# Side-chain replacements in a minibinder against nitrogen regulatory protein

The target was nitrogen regulatory protein.

Target sequence: MDLSMIIRPEHTFIGVSVATKWSGLQNIAEKAASAFGIEERKILQALESRESLGSTGIGNGVAVPHAVVDGMTHPRGLLLRFARPLDFEAVDDVSTDIAFALLFGEANRGEYLNVLAAIARQLQTPGILAAMRTAKTAEELYSDFLADSRV

Starting binder sequence: MTEQEENVEFLLGILEAYVNKKINDPEAKETLEKIKKLPLEDKIEVLELIFVFAPEASKVKFKSKEAQEIYDKFVKLVFEPKQ

In silico complex, binder last:
């Protein structure tokens, strides 16, 4: 899967300062609204509704907040590194410093699983995570995320 | 194994870790094992609803009766916090 079709350099952020999981989702919704031209409250409600059913913190300091949002025609992502780790109630109880927010439209049902799995697998790759955690710019964070994991 | 099959197995691993560590209920674990044994097409449908849509069991209709029963039970055990 070509992940560059889902995440763009201008939707990659470093040093994101938020205090809680929920304010993190608010920050993501604000950024996504600006990036994708969809009402912020619609995005936030979808993200909160999905997160409330079970944490999207998948372990190793990584979360993949995600939701289906009316108006999305193609899966789109935001990549964030937080200034301070957040309690995302992750499965391994490790605080989250890296989040990939993933928004889907209903029209692409049946494809969502492959997209979600590809993002999550990339973010569970130790070499990639190590690089992403030492990136000094958003541009470096973006390039590190897209790196081949076979090193 | 196809890329889709690999993705399904990866997500099942995440779900299993969640069930074992956050739910830790024998009936939820048993129901997860039933999900793993579904035909691939049914596994994809169940996992997509679990991971992406996360709907209430009563709001979702599957073509497969077996998949419907397993999904409904899993949602009640894992996502409806009843002791």
């Amino acid at each position: 899967m070509d992940l560059s079709m889902i995440i763009r350099p201008e939707h990659t952020f470093i040093g994101v300062s938020v205090a809680t999981k929920w304010s993190g989702l608010q920050n993501i919704a604000e950024k996504a609204a600006s990036a994708f031209g969809i009402e912020e409250r619609k995005i936030l409600q979808a993200l909160e509704s999905r997160e409330s059913l079970g944490s999207t913190g998948i372990g190793n300091g990584v979360a993949v907040p995600h939701a289906v949002v009316d108006g999305m025609t193609h899966p789109r992502g935001l990549l964030l590194r937080f200034a301070r780790p957040l309690d995302f109630e992750a499965v391994d109880d490790v605080s989250t410093d890296i989040a990939f927010a993933l928004l889907f439209g209903e029209a692409n049902r049946g494809e969502y699983l492959n997209v979600l799995a590809a993002i999550a697998r990339q973010l569970q790759t130790p070499g990639i995570l190590a690089a992403m955690r030492t990136a000094k710019t958003a541009e470096e964070l973006y390039s590190d995320f897209l790196a081949d994991s076979r090193v | 194994m196809t890329e889709q099959e690999e993705n399904v197995e990866f997500l099942l691993g995440i779900l299993e870790a969640y069930v074992n560590k956050k739910i830790n209920d024998p009936e939820a674990k048993e129901t997860l094992e039933k999900i793993k044994k579904l035909p691939l097409e049914d596994k994809i449908e169940v996992l997509e609803l679990i991971f992406v849509f996360a709907p209430e069991a009563s709001k979702v209709k599957f073509k497969s009766k077996e998949a419907q029963e397993i999904y409904d039970k899993f949602v009640k055990l894992v996502f409806e916090p009843k002791q």

All structures and binding outcomes below were predicted by computation, and none was measured in an experiment.

1. The starting design served as the baseline, and the first replacement was A to G at position 17. In the binder's first helix, A17 grazed the target's V91. Compared with the baseline, the variant produced looser predicted binding. G17 remained marginally in touch with V91, so the cost may have come from glycine's tendency to destabilize a helix.

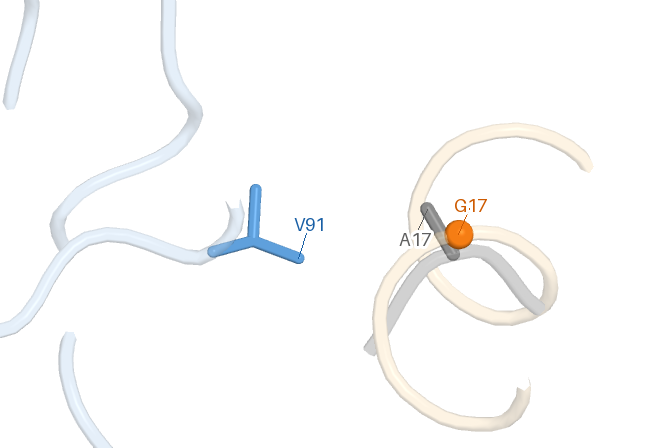
A to G at position 17 near V91, with the old side chain in gray, the new one in orange and the target's residues in blue. Here and below, any dashes link polar atoms that lie close in one sampled model; some don't hold up in repeat predictions, and the text doesn't count them.

2. The next replacement was L to F at position 11, where the first-helix leucine rested against the target's L113 and A117. Predicted affinity was compromised. F11 kept those contacts and reached L116, but the binder's F51 lost L116, and its E6 traded a salt bridge with the target's R121 for a backbone hydrogen bond. The ring probably crowded its neighbors.

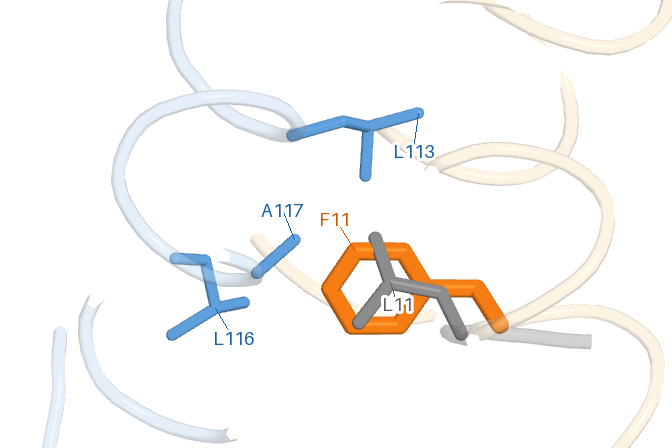
L to F at position 11, with target residues L113, L116 and A117.

3. In the binder's third helix, F to L at position 51 replaced a residue whose ring met the target's L116 and whose backbone hydrogen-bonded to R50 and H66. The modelled variant looked like a better binder and became the baseline. L51 kept the backbone bonds, while the binder's L11 took over the L116 contact. The smaller side chain plausibly let the surfaces settle together, outweighing the loss of E6's salt bridge to R121.

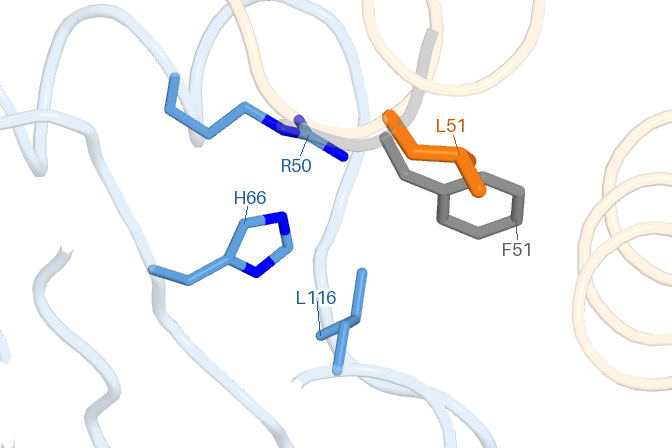
F to L at position 51, with target residues R50, H66 and L116.

4. L to A at position 11 shortened a side chain that now lay across the target's L113, L116 and A117. The predicted result was a loss of binding strength. A11 only brushed L113. Elsewhere, the binder's E3 bonded to the backbone of the target's M1, E6 regained R121 and I14 met I58, but these additions apparently could not make up for the uncovered hydrophobic patch.

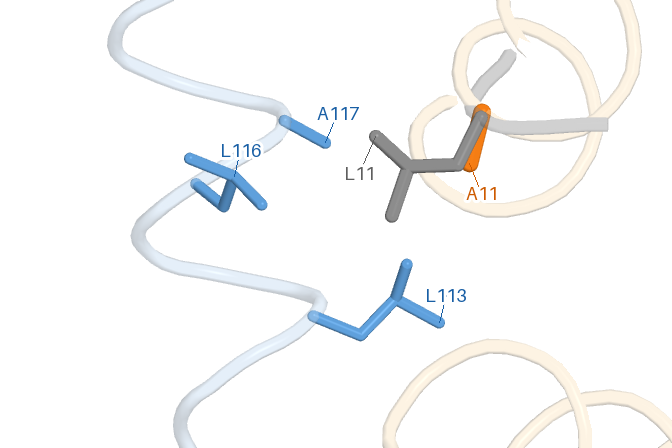
L to A at position 11, with target residues L113, L116 and A117.

5. E to S at position 48 altered a third-helix residue that, in this baseline, leaned on the target's L113. The replacement was predicted to weaken binding. S48 scarcely reached L113, suggesting that the carbon stem of glutamate had supplied useful nonpolar contact.

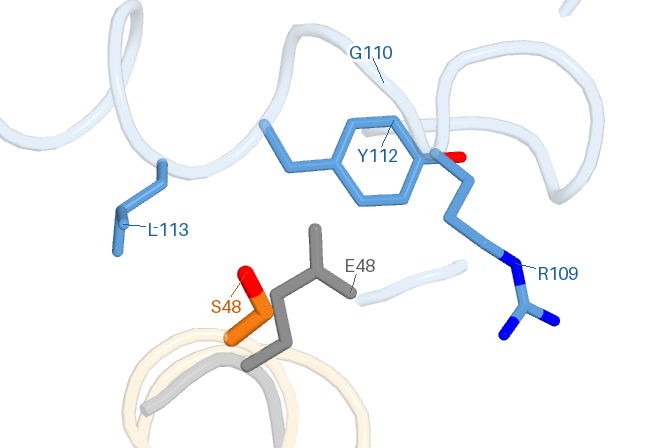
E to S at position 48, with target residues R109, G110, Y112 and L113.

6. L to K at position 11 exchanged the leucine covering the target's L113, L116 and A117 for a charged residue. According to the model, binding decreased sharply. The variant could not be placed reliably on the target, so its contacts were unknown. A likely cause was the cost of stripping water from a charge to bury it among nonpolar side chains.

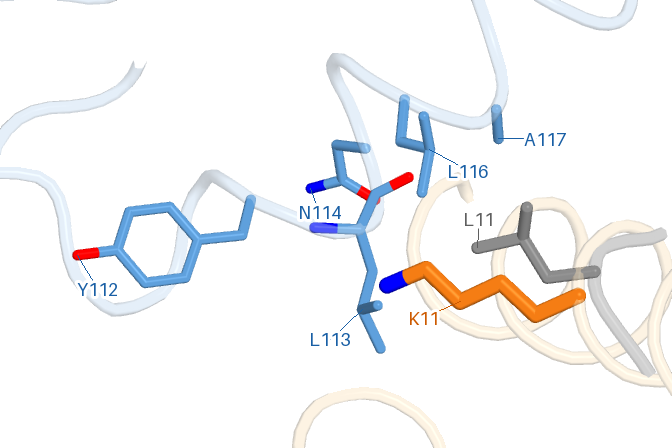
L to K at position 11, laid onto the baseline's pose, with target residues Y112, L113, N114, L116 and A117.

7. Y to I at position 18 replaced a first-helix tyrosine that lay against G54 in a target loop. The variant produced looser predicted binding than the baseline. I18 lost G54 and came only to the fringe of V91. Glycine leaves its backbone exposed, and a long, flat ring probably covered it better than a short, branched side chain could.

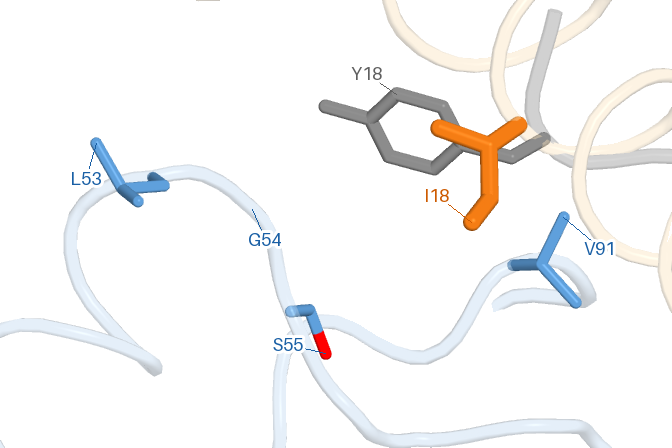
Y to I at position 18, with target residues L53, G54, S55 and V91.

8. K to L at position 21 changed a first-helix residue in contact with the target's V91. Predicted affinity was essentially unaltered, and the baseline stood. L21 also met V91, while the binder's V52 lost a contact with the target's F104. Leucine and the carbon chain of lysine seemed to serve V91 about equally well.

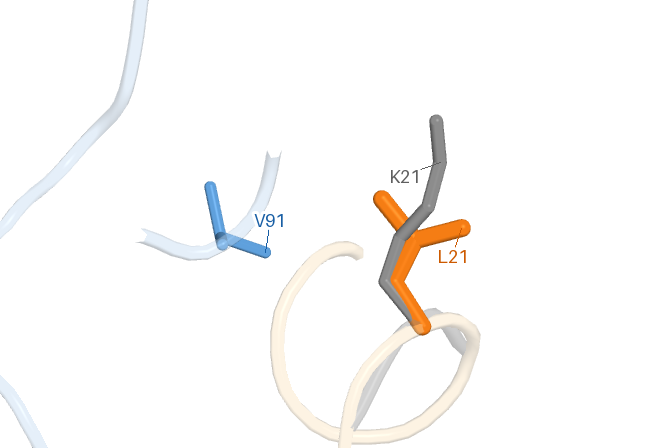
K to L at position 21, with target residue V91.

9. L to F at position 11 was tried again, now alongside L51, with the original leucine touching the target's L113, L116 and A117. The modelled variant looked like a far worse binder than the baseline. F11 touched the same residues, and the binder's V52 lost F104, which hardly explained so large a drop. The ring may simply have fitted poorly in a space suited to leucine.

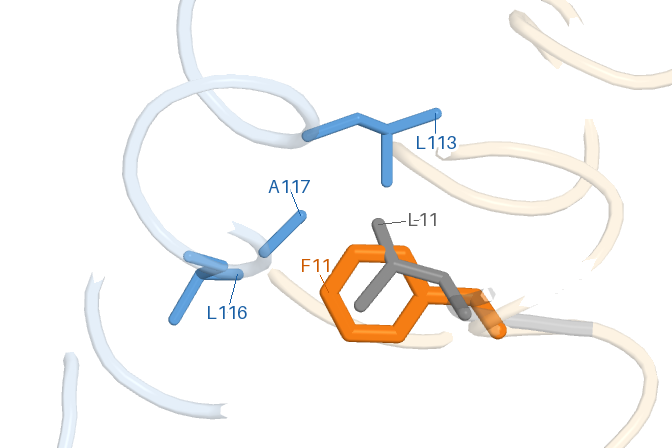
L to F at position 11 in the L51 design, with target residues L113, L116 and A117.

10. N to Q at position 7 lengthened a first-helix residue that hydrogen-bonded to the target's N114 and R121 and rested on A117. The prediction was a loss in affinity. Q7 lay against N114 and A117 but made neither hydrogen bond. The extra methylene probably carried the amide out of register with its partners.

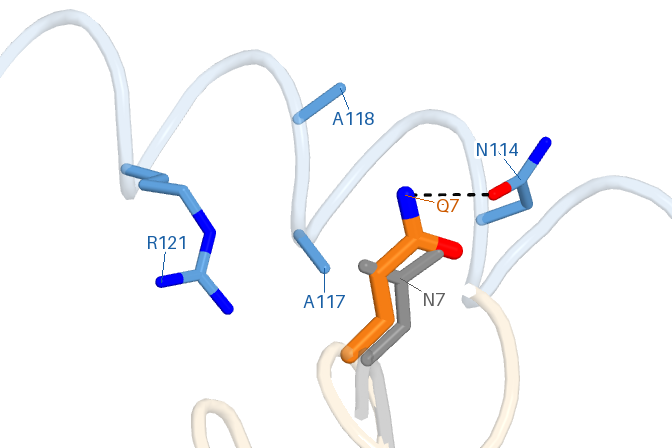
N to Q at position 7, with target residues N114, A117, A118 and R121.

11. A to V at position 17 enlarged the alanine that skimmed the target's V91. The replacement left predicted binding about as it was and was not retained. V17 made fuller contact with V91, but any benefit may have been offset by valine's poorer suitability for a helix.

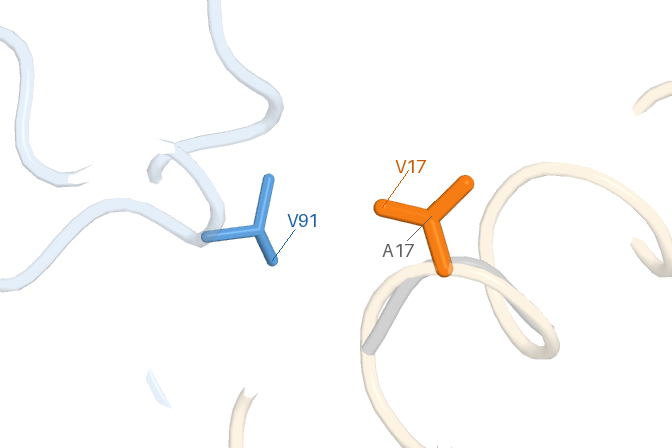
A to V at position 17, with target residue V91.

12. I to D at position 50 changed a third-helix residue that had only glancing contact with the target's R50. In the model, binding decreased. D50 stayed at the margin of the arginine and formed no salt bridge, although the binder's L51 gained contact with L116. The contacts did not explain the decline; aspartate may have unsettled the binder's own helix or core.

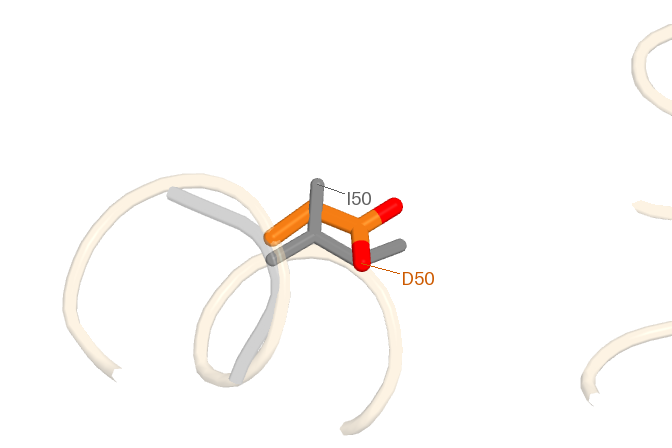
I to D at position 50, with no target residue close enough to be drawn.

13. Q to H at position 4 replaced a residue near the start of the first helix that just reached the target's N114. The variant produced roughly equivalent predicted binding, and the baseline was kept. H4 sat more fully against N114, but this contact at the rim of the interface appeared to be worth little.

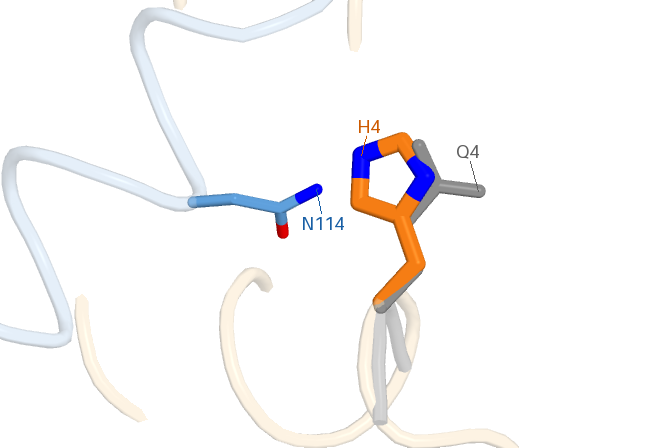
Q to H at position 4, with target residue N114.

14. L to W at position 51 enlarged the residue whose backbone bonded to the target's R50 and H66. Predicted affinity was severely compromised. W51 preserved those bonds and added side-chain contact with H66 and L116, while the binder's V52 lost F104. The indole was probably too bulky for the site, despite the extra surface it touched.

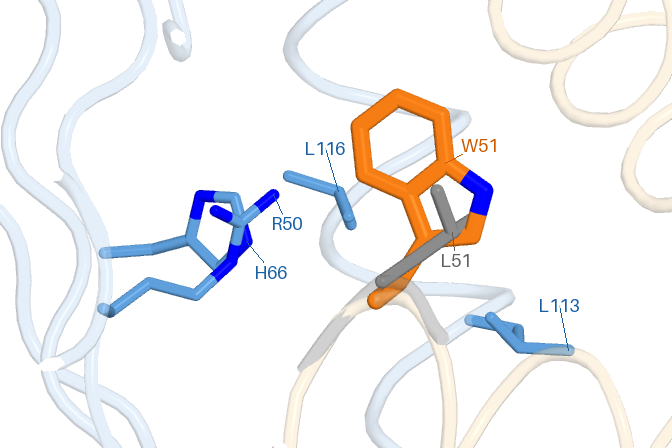
L to W at position 51, with target residues R50, H66, L113 and L116.

15. L to Y at position 51 again replaced the leucine held by backbone bonds to the target's R50 and H66. The modelled variant looked much worse than the baseline. Y51 kept the bonds and reached L116, but the binder's L11 lost L116 and its F79 lost L53. Since all the aromatic residues tried here trailed leucine, a ring seemed to hinder the surrounding fit.

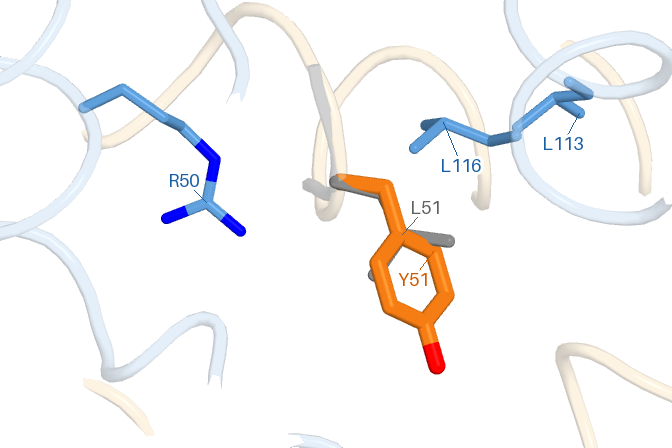
L to Y at position 51, with target residues R50, L113 and L116.

16. A to G at position 54 altered a binder loop residue that lightly touched the target's S49 and L53. The prediction was a gain in affinity, and the variant became the baseline, carrying both L51 and G54. G54 only grazed L53, and the binder's V52 lost F104, so added contact did not explain the gain. Glycine may have allowed the loop a more favorable backbone conformation.

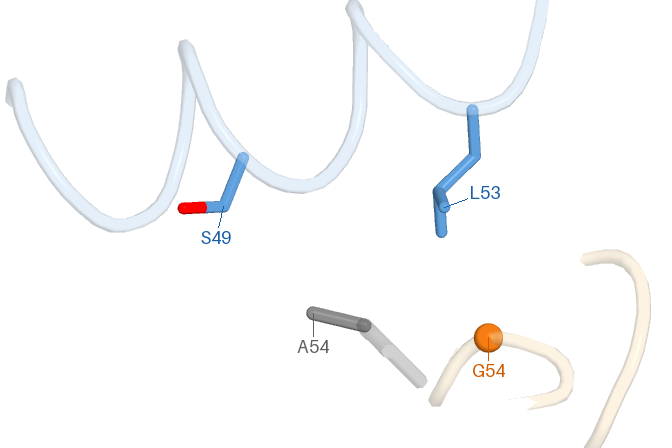
A to G at position 54, with target residues S49 and L53.

17. L to G at position 47 removed a third-helix side chain that pressed against the target's L113. The replacement was predicted to weaken binding greatly. G47 was left with minimal contact, and the binder's I44 also lost L113, although I14 gained the target's I58. Glycine probably both opened a hydrophobic gap and loosened the helix.

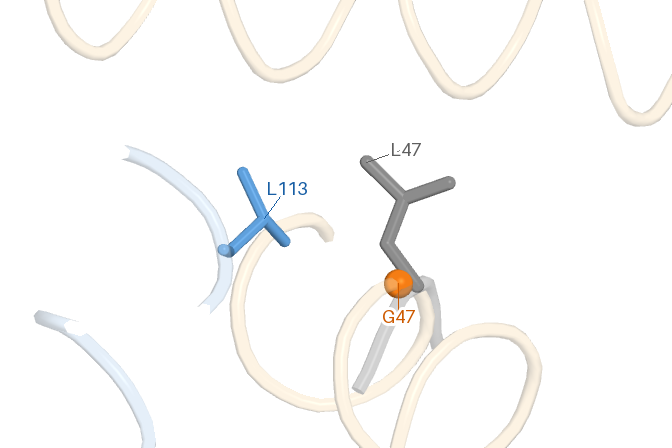
L to G at position 47, with target residue L113.

18. E to L at position 48 replaced the glutamate resting on the target's L113. According to the model, binding was largely unaffected, and E48 was kept. L48 touched Y112 as well as L113. Taken with the serine variant, this suggested that reaching L113 mattered more than charge, and that further nonpolar contact added little.

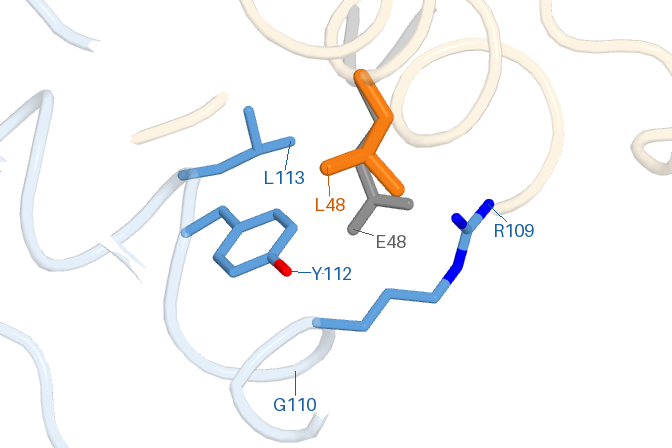
E to L at position 48, with target residues R109, G110, Y112 and L113.

The best design was the variant from trial 16, which combined F to L at position 51 with A to G at position 54. It was predicted to bind far better than the starting design, and its interface was modelled with confidence.

Final binder sequence: MTEQEENVEFLLGILEAYVNKKINDPEAKETLEKIKKLPLEDKIEVLELILVFGPEASKVKFKSKEAQEIYDKFVKLVFEPKQ

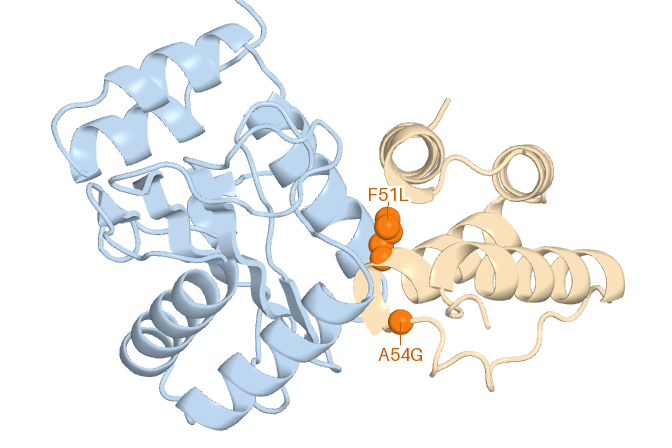
The whole final complex, with the target in pale blue, the binder in pale orange and the side chains that differ from the start as orange spheres.

The predictions favored closely fitted aliphatic side chains over the target's helical patch of L113, L116 and A117. Leucine was the best residue tried at binder position 11, and L47 covered L113 together with I44 and a side chain of sufficient reach at position 48, either glutamate or leucine. At position 51, leucine was preferred, its backbone bonding to the target's R50 and H66. Around this center, the predictions favored asparagine at position 7 for hydrogen bonds to N114 and R121, tyrosine at 18 against the target's G54, isoleucine at 50 and glycine in the loop at 54.

Other contacts in the final model were never varied. The binder's F10 lay along the target's A117, A120, R121 and Q124, V52 and F53 met Y112, P55 and F79 met L53, and K22 formed a salt bridge with D93.

The predictions argued against aromatic rings at binder positions 11 and 51, charge at 11 or 50, short side chains at 11 and 48, a longer amide at 7, and glycine at helical positions 17 and 47. The replacements tried at positions 4 and 21, and valine at 17, were tolerated without benefit. Overall, predicted affinity for this target depended more on how well a side chain fitted than on how much it touched.